# Fitting a nanobody to the helices of FliS

A helical surface that mixes greasy and charged side chains poses an awkward chemical problem: a binder has to cover the hydrocarbon without stranding polar groups away from water. Our site, on the flagellar export chaperone FliS from Desulfuribacillus alkaliarsenatis, is such a surface, and our binder is a 115-residue nanobody. Every structure here is computed, and every effect on binding comes from a calculation rather than an experiment.

The target: MKPEEITLLLYQALTKNIEDSIQAIKRKDFGKANQKLQRSNEIVERLGVGINYEAGVIADQLHVLYNYMSDKLFQANVRKDIETCEEVLKITNRIADGWIQSMASHKSGSKLNQAIKKKSSYEEQLDFNMENDKAGYKKSI

The starting nanobody: QVQLVESGGALVQPGGSLRLSCAASGFTSKPPVMRWYRQAPGKEREWVAGMITLINLTSYEDSVKGRFTISRDDARNTVYLQMNSLKPEDTAVYYCNVYDGRDYWGQGTQVTVSS

Numbering runs sequentially along each chain, not by an antibody scheme. Initially, the binder's CDR2 loop lies across target Leu65, Ile91 and Arg94, while CDR1 and CDR3 meet target Val64 and Tyr68. Each mutant carries replacements in the binder and is compared with the baseline, the best design so far.

## Mutant 1

With isoleucine 52 to leucine and tyrosine 99 to asparagine in place, the target is predicted to be engaged far worse than by the baseline. Ile52 in CDR2 had rested against target Leu65 and Ile91, and Tyr99 in CDR3 against target Val64, Asn67 and Tyr68, with a hydrogen bond to Asp71. No reliable binding arrangement emerges, so neither replacement can be singled out.

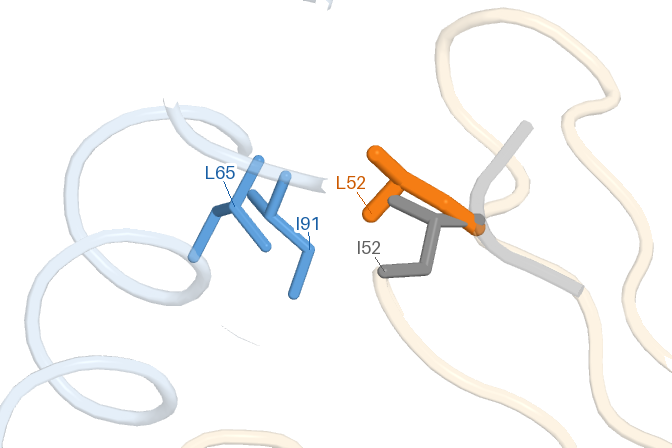
Isoleucine 52 to leucine, overlaid on the baseline pose near Leu65 and Ile91, with the old side chain gray, the new one orange and target residues blue. In every panel, a dashed line is a polar contact in that particular model; the text goes by what most predictions agree on, which may be fewer bonds.

## Mutant 2

Changing lysine 30 to arginine gives a predicted hit comparable to the baseline, which stays. Both positive side chains merely graze target Gln61 from CDR1, so probably little depends on the choice. Binder Tyr99 loses its packing against target Asn67 at no apparent cost.

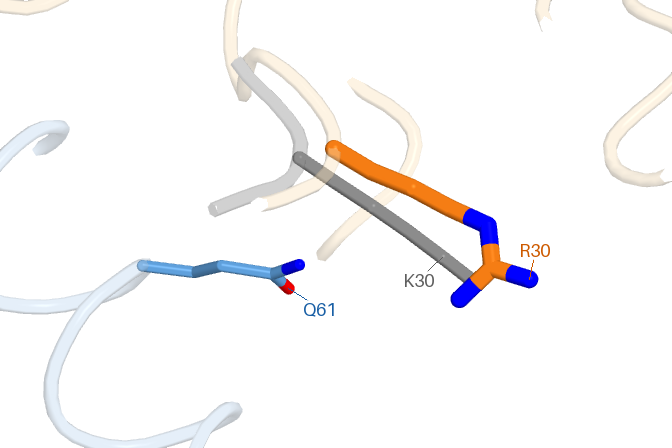
Lysine 30 to arginine, beside target Gln61.

## Mutant 3

The modelled grip of the tyrosine 99 to phenylalanine variant loosens sharply. The ring still lies against target Val64, Asn67 and Tyr68, but the hydrogen bond to Asp71 disappears. Only a hydroxyl has been removed, which suggests that this bond matters greatly.

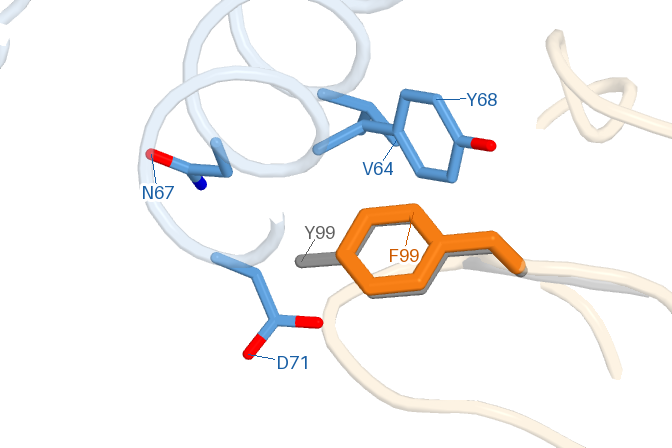
Tyrosine 99 to phenylalanine, with target Val64, Asn67, Tyr68 and Asp71.

## Mutant 4

Two replacements alter the binder, valine 33 to isoleucine and aspartate 100 to tryptophan, and its predicted grip tightens. One carbon larger, Ile33 keeps target Tyr68 and also reaches Leu65. Trp100 settles against target Val64, which the aspartate only skimmed.

Elsewhere, binder Lys30 gains a backbone hydrogen bond to target Gln61, Pro32 meets that same glutamine, and Leu54 reaches target Leu65. Covering more hydrophobic surface plausibly helps, though the credit cannot be divided. This pair enters the baseline.

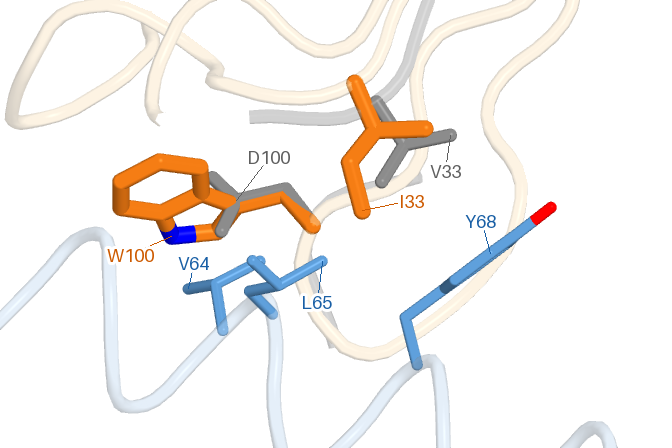
Valine 33 to isoleucine and aspartate 100 to tryptophan, with target Val64, Leu65 and Tyr68.

## Mutant 5

Isoleucine 55 to arginine yields a binder expected to grip far less firmly than the baseline. Ile55 had nestled among target Leu65, Ile91 and Arg94, with a backbone hydrogen bond to the last. The mutant has no dependable pose, but a long cation probably fits poorly in a greasy spot bordered by another arginine.

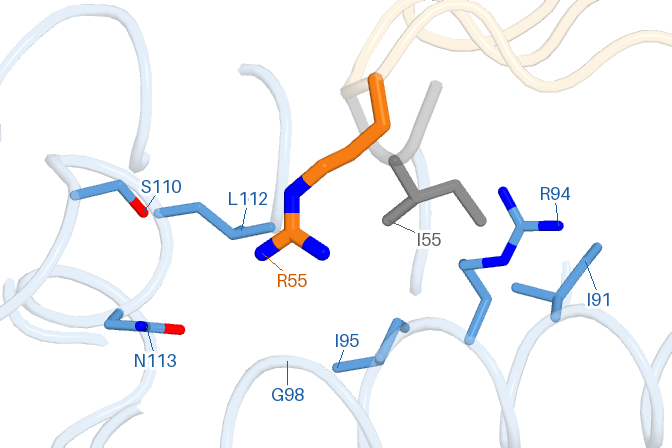
Isoleucine 55 to arginine, overlaid on the baseline pose near target Ile91, Arg94, Ile95 and Leu112.

## Mutant 6

The tyrosine 99 to glutamine variant looks, by prediction, like a much worse binder than the baseline. The tyrosine had combined ring packing with hydrogen bonds to target Asp71 and the Asn67 backbone. Glutamine can donate hydrogen bonds too, yet no convincing complex results, perhaps because it lacks the ring's shape and reach.

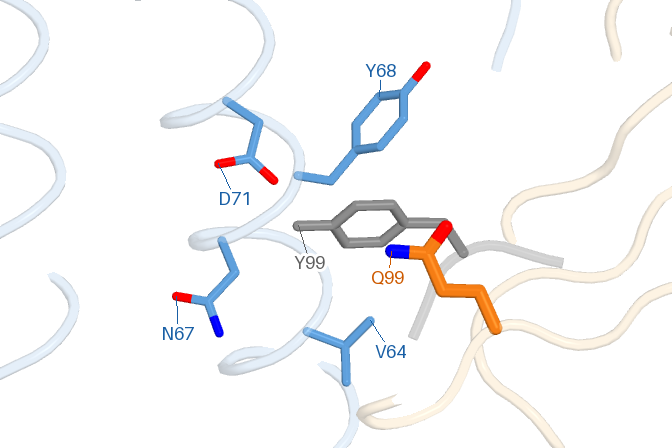
Tyrosine 99 to glutamine, with target Val64, Asn67, Tyr68 and Asp71.

## Mutant 7

With tyrosine 99 to isoleucine and tryptophan 100 to methionine, modelled engagement falls far below the baseline. Ile99 keeps only target Tyr68 and makes neither hydrogen bond, while Met100 hardly reaches Val64. Binder Arg35 also loses its bond to target Tyr68, and Leu54 its contact with target Leu65. Giving up both rings seems to weaken the surrounding interface.

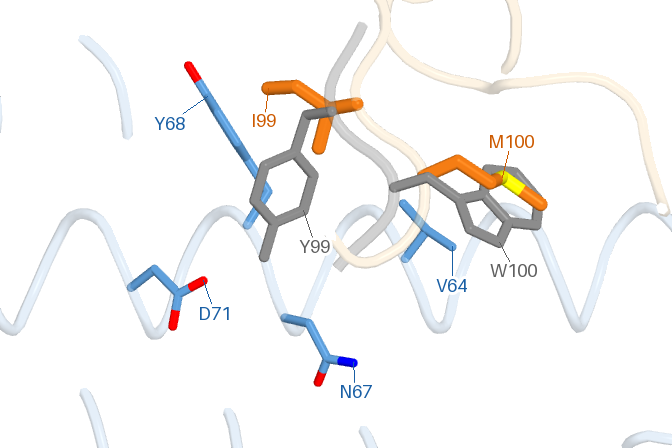
Tyrosine 99 to isoleucine and tryptophan 100 to methionine, with target Val64, Asn67, Tyr68 and Asp71.

## Mutant 8

Pairing asparagine 56 to glutamate with tyrosine 99 to isoleucine gives a far weaker predicted hit than the baseline. Glu56 preserves the backbone hydrogen bond to target Arg94, whereas Ile99 again holds only Tyr68. Binder Ile33 and Leu54 come away from target Leu65, and Arg35 loses its hydrogen bond. Trp100 remains this time, so suspicion falls on position 99.

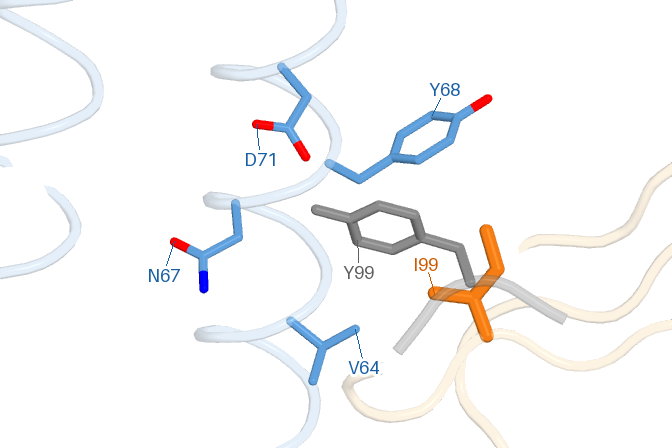
Tyrosine 99 to isoleucine, with target Val64, Asn67, Tyr68 and Asp71.

## Mutant 9

The computed grip of the variant with arginine 35 to lysine and serine 59 to glutamate tightens. Lys35 keeps the hydrogen bond to target Tyr68 and adds packing against it, though it still sits near positive Lys72. Where serine scarcely met target Lys90, Glu59 lies along it and forms a salt bridge. Binder Ile55 lets go of target Leu65. Either replacement could supply the gain, and both are carried forward.

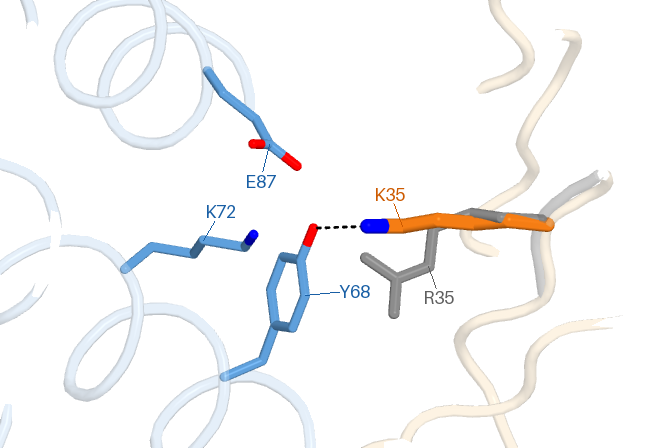
Arginine 35 to lysine, with target Tyr68, Lys72 and Glu87.

## Mutant 10

The binder is altered by proline 32 to serine, and its expected grip is thereby tightened. Ser32 keeps target Gln61 but gives up Val64. Meanwhile, binder Trp100 spreads onto target Asp60 and Gln61, Ile55 regains target Leu65, and Leu57 leaves target Arg94. Removing proline's rigid ring may let neighboring side chains settle more closely. This becomes the baseline.

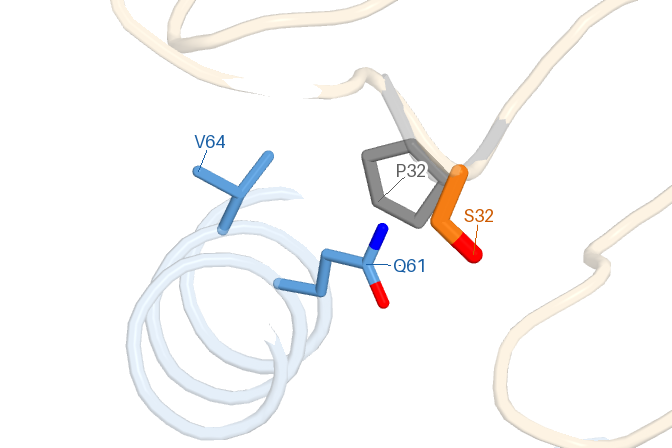
Proline 32 to serine, with target Gln61 and Val64.

## Mutant 11

Serine 29 to isoleucine plus glutamate 59 to aspartate yields a binder predicted to grip much less firmly than the baseline. Ser29 had only brushed target Val57 and Asp60, while Glu59 paired with Lys90. One replacement adds branched bulk and the other shortens an acid, but without a trustworthy pose, contacts cannot explain the drop.

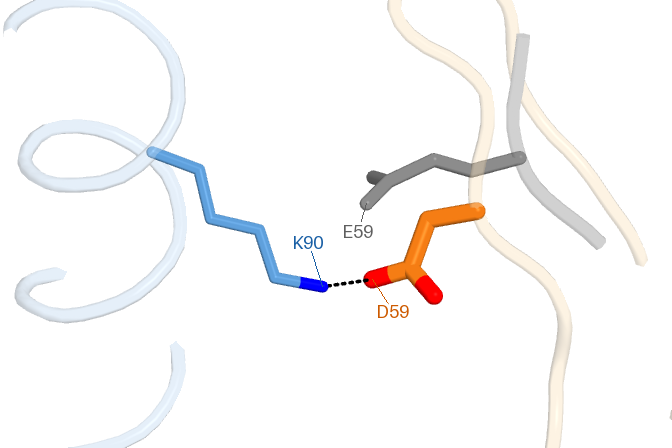
Glutamate 59 to aspartate, beside target Lys90.

## Mutant 12

The variant with serine 29 to glycine and glutamate 59 to leucine looks neither better nor worse in the calculation, so the baseline stands. Gly29 makes no lasting contact. Leu59 trades the salt bridge for packing alone against target Lys90, and binder Leu57 picks up target Ile91. The charge pair appears dispensable, perhaps because lysine's hydrocarbon stem is also a useful surface.

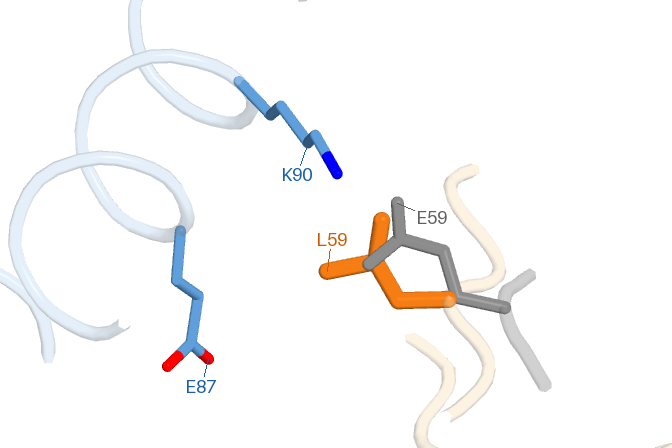
Glutamate 59 to leucine, with target Glu87 and Lys90.

## Mutant 13

With serine 29 to leucine and tyrosine 99 to aspartate in place, predicted engagement is far worse than the baseline's. Leu29 finds no stable partner. Asp99 only grazes target Val64 and Tyr68 and loses the bond to Asp71, a fellow acid it would tend to repel. Binder Pro31 gains target Gln61 as Ser32 and Trp100 lose it, and Leu54 leaves target Leu65. Losing the tyrosine could account for the drop, though Leu29 may contribute.

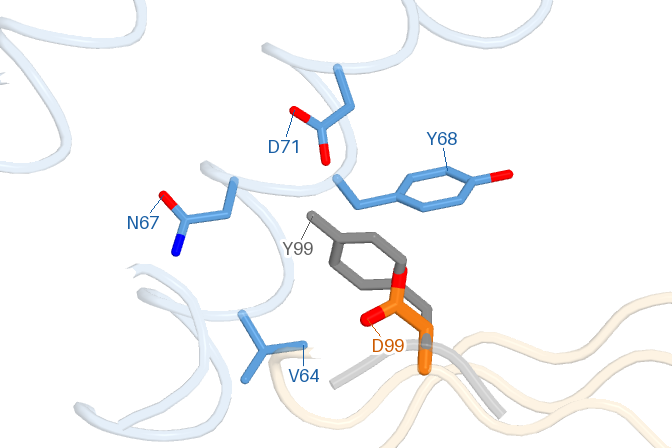
Tyrosine 99 to aspartate, with target Val64, Asn67, Tyr68 and Asp71.

## Mutant 14

Changing asparagine 56 to glutamate alone gives a computed hit on a par with the baseline, and is not kept. The hydrogen bond to target Arg94 survives, as befits a backbone interaction, and no salt bridge appears. This supports tracing mutant 8's loss to Ile99.

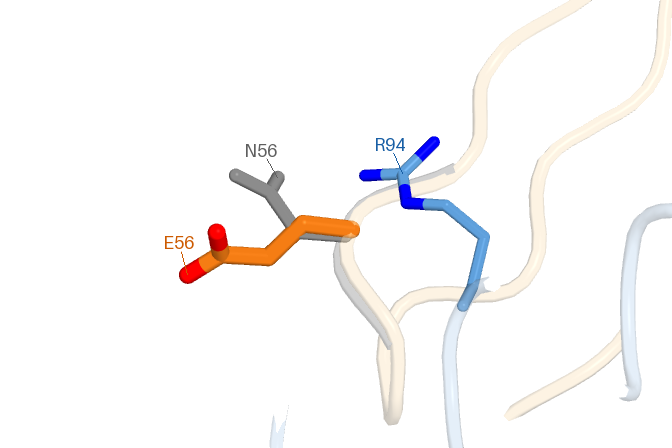
Asparagine 56 to glutamate, beside target Arg94.

## Mutant 15

The predicted grip of the variant with proline 31 to alanine and isoleucine 52 to threonine loosens greatly. Ala31 loses a faint contact with target Gln61. Smaller and more polar, Thr52 keeps target Leu65 but not Ile91. Binder Leu54 leaves target Ile58 and Leu65, although Ile55 gains target Ile95 and Leu57 regains target Arg94. Disturbed hydrophobic packing is a likely cause, but losing the proline may matter too.

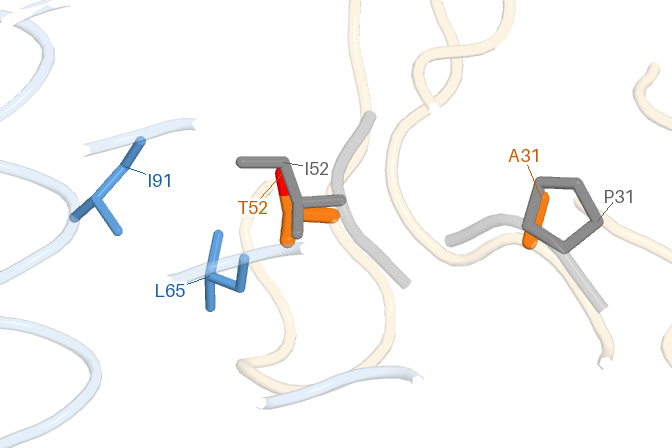
Isoleucine 52 to threonine and proline 31 to alanine, with target Leu65 and Ile91.

## Mutant 16

The binder is altered by glutamate 59 to aspartate alone, and its modelled grip stays as it was, so Glu59 remains. The shorter acid keeps the salt bridge to target Lys90 without packing against it. Mutant 11's loss therefore points to Ile29, alone or in combination.

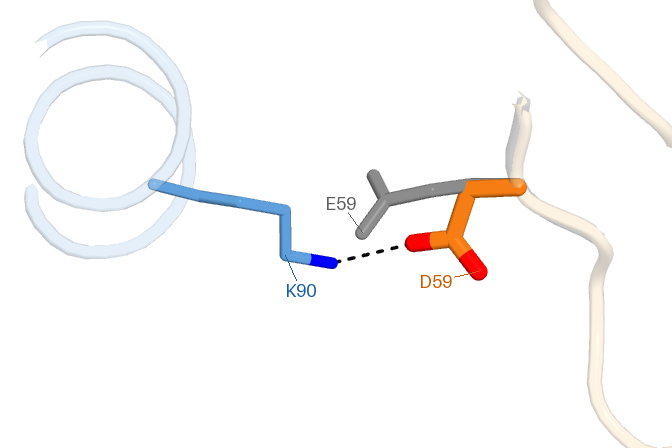
Glutamate 59 to aspartate, beside target Lys90.

## Mutant 17

Serine 32 to asparagine with tryptophan 100 to lysine yields a binder expected to grip less firmly than the baseline. Asn32 still meets target Gln61, but Lys100 covers only Val64, giving up Asp60 and Gln61. Binder Lys30 loses its backbone hydrogen bond, while Ile33 gains target Val64 and Tyr99 packs against target Asp71. A slender chain probably cannot match tryptophan's broad face, though Asn32 may share responsibility.

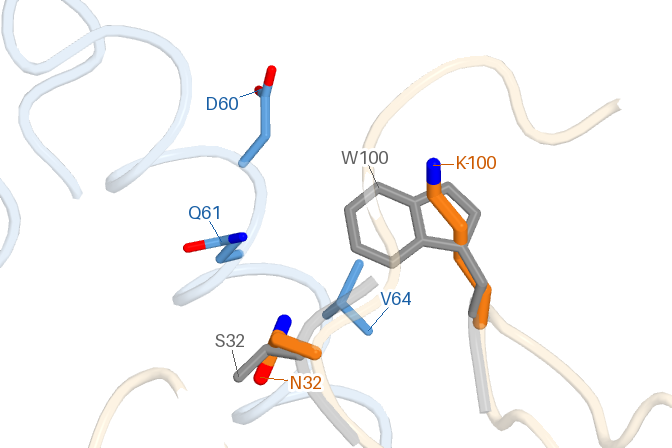
Tryptophan 100 to lysine and serine 32 to asparagine, with target Asp60, Gln61 and Val64.

## Mutant 18

The variant with proline 31 to glycine and isoleucine 33 to aspartate looks like a far worse binder in the model. The nanobody adopts a different pose: Asp33 forms a salt bridge with target Arg46, which Gly31 skims. Putting a charge where isoleucine met target Leu65 and Tyr68 plausibly disfavors the original site, and glycine may also slacken the loop.

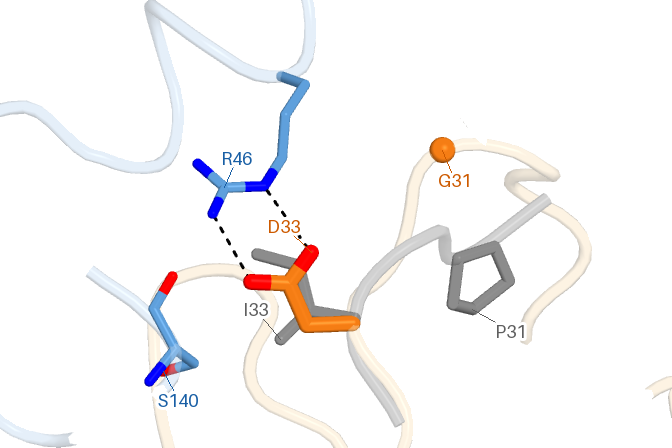
Isoleucine 33 to aspartate and proline 31 to glycine, with the old binder overlaid on the new pose near target Arg46 and Ser140.

## What FliS wants from a binder

The best design is mutant 10, carrying Ser32, Ile33, Lys35, Glu59 and Trp100. Its interface is confidently modelled, and it is predicted to bind far better than the starting nanobody.

Its sequence: QVQLVESGGALVQPGGSLRLSCAASGFTSKPSIMKWYRQAPGKEREWVAGMITLINLTEYEDSVKGRFTISRDDARNTVYLQMNSLKPEDTAVYYCNVYWGRDYWGQGTQVTVSS

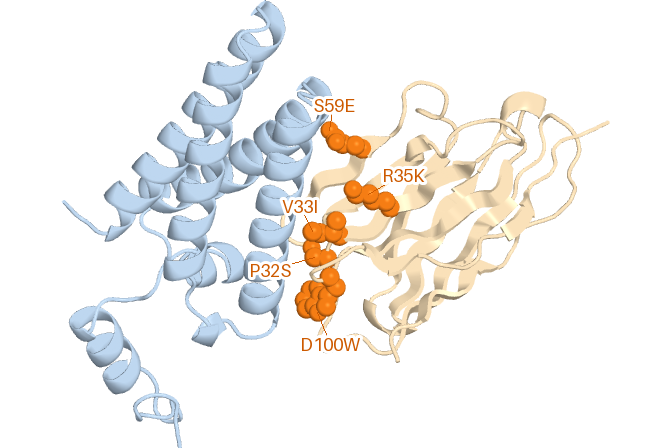
The final complex, with the target pale blue, the binder pale orange and side chains that differ from the start as orange spheres.

Above all, the predictions favor tyrosine at binder position 99, with its ring against target Val64, Asn67 and Tyr68 and its hydroxyl bonded to Asp71. Every mutant lacking it fares far worse. They also favor hydrophobic side chains at 33, 52, 54 and 55 around target Leu65 and Ile91, although Leu54 itself is never varied. Alongside these, the preferred combination has a broad tryptophan at 100, serine rather than proline at 32, and lysine at 35 bonding to target Tyr68.

The rim is more forgiving in the models: binder position 30 accepts lysine or arginine, 56 asparagine or glutamate, and 59 either an acid or leucine beside target Lys90. The predictions argue against charged or polar groups in the hydrophobic cluster and, less certainly, against bulk at 29 or removing Pro31, changes seen only in pairs.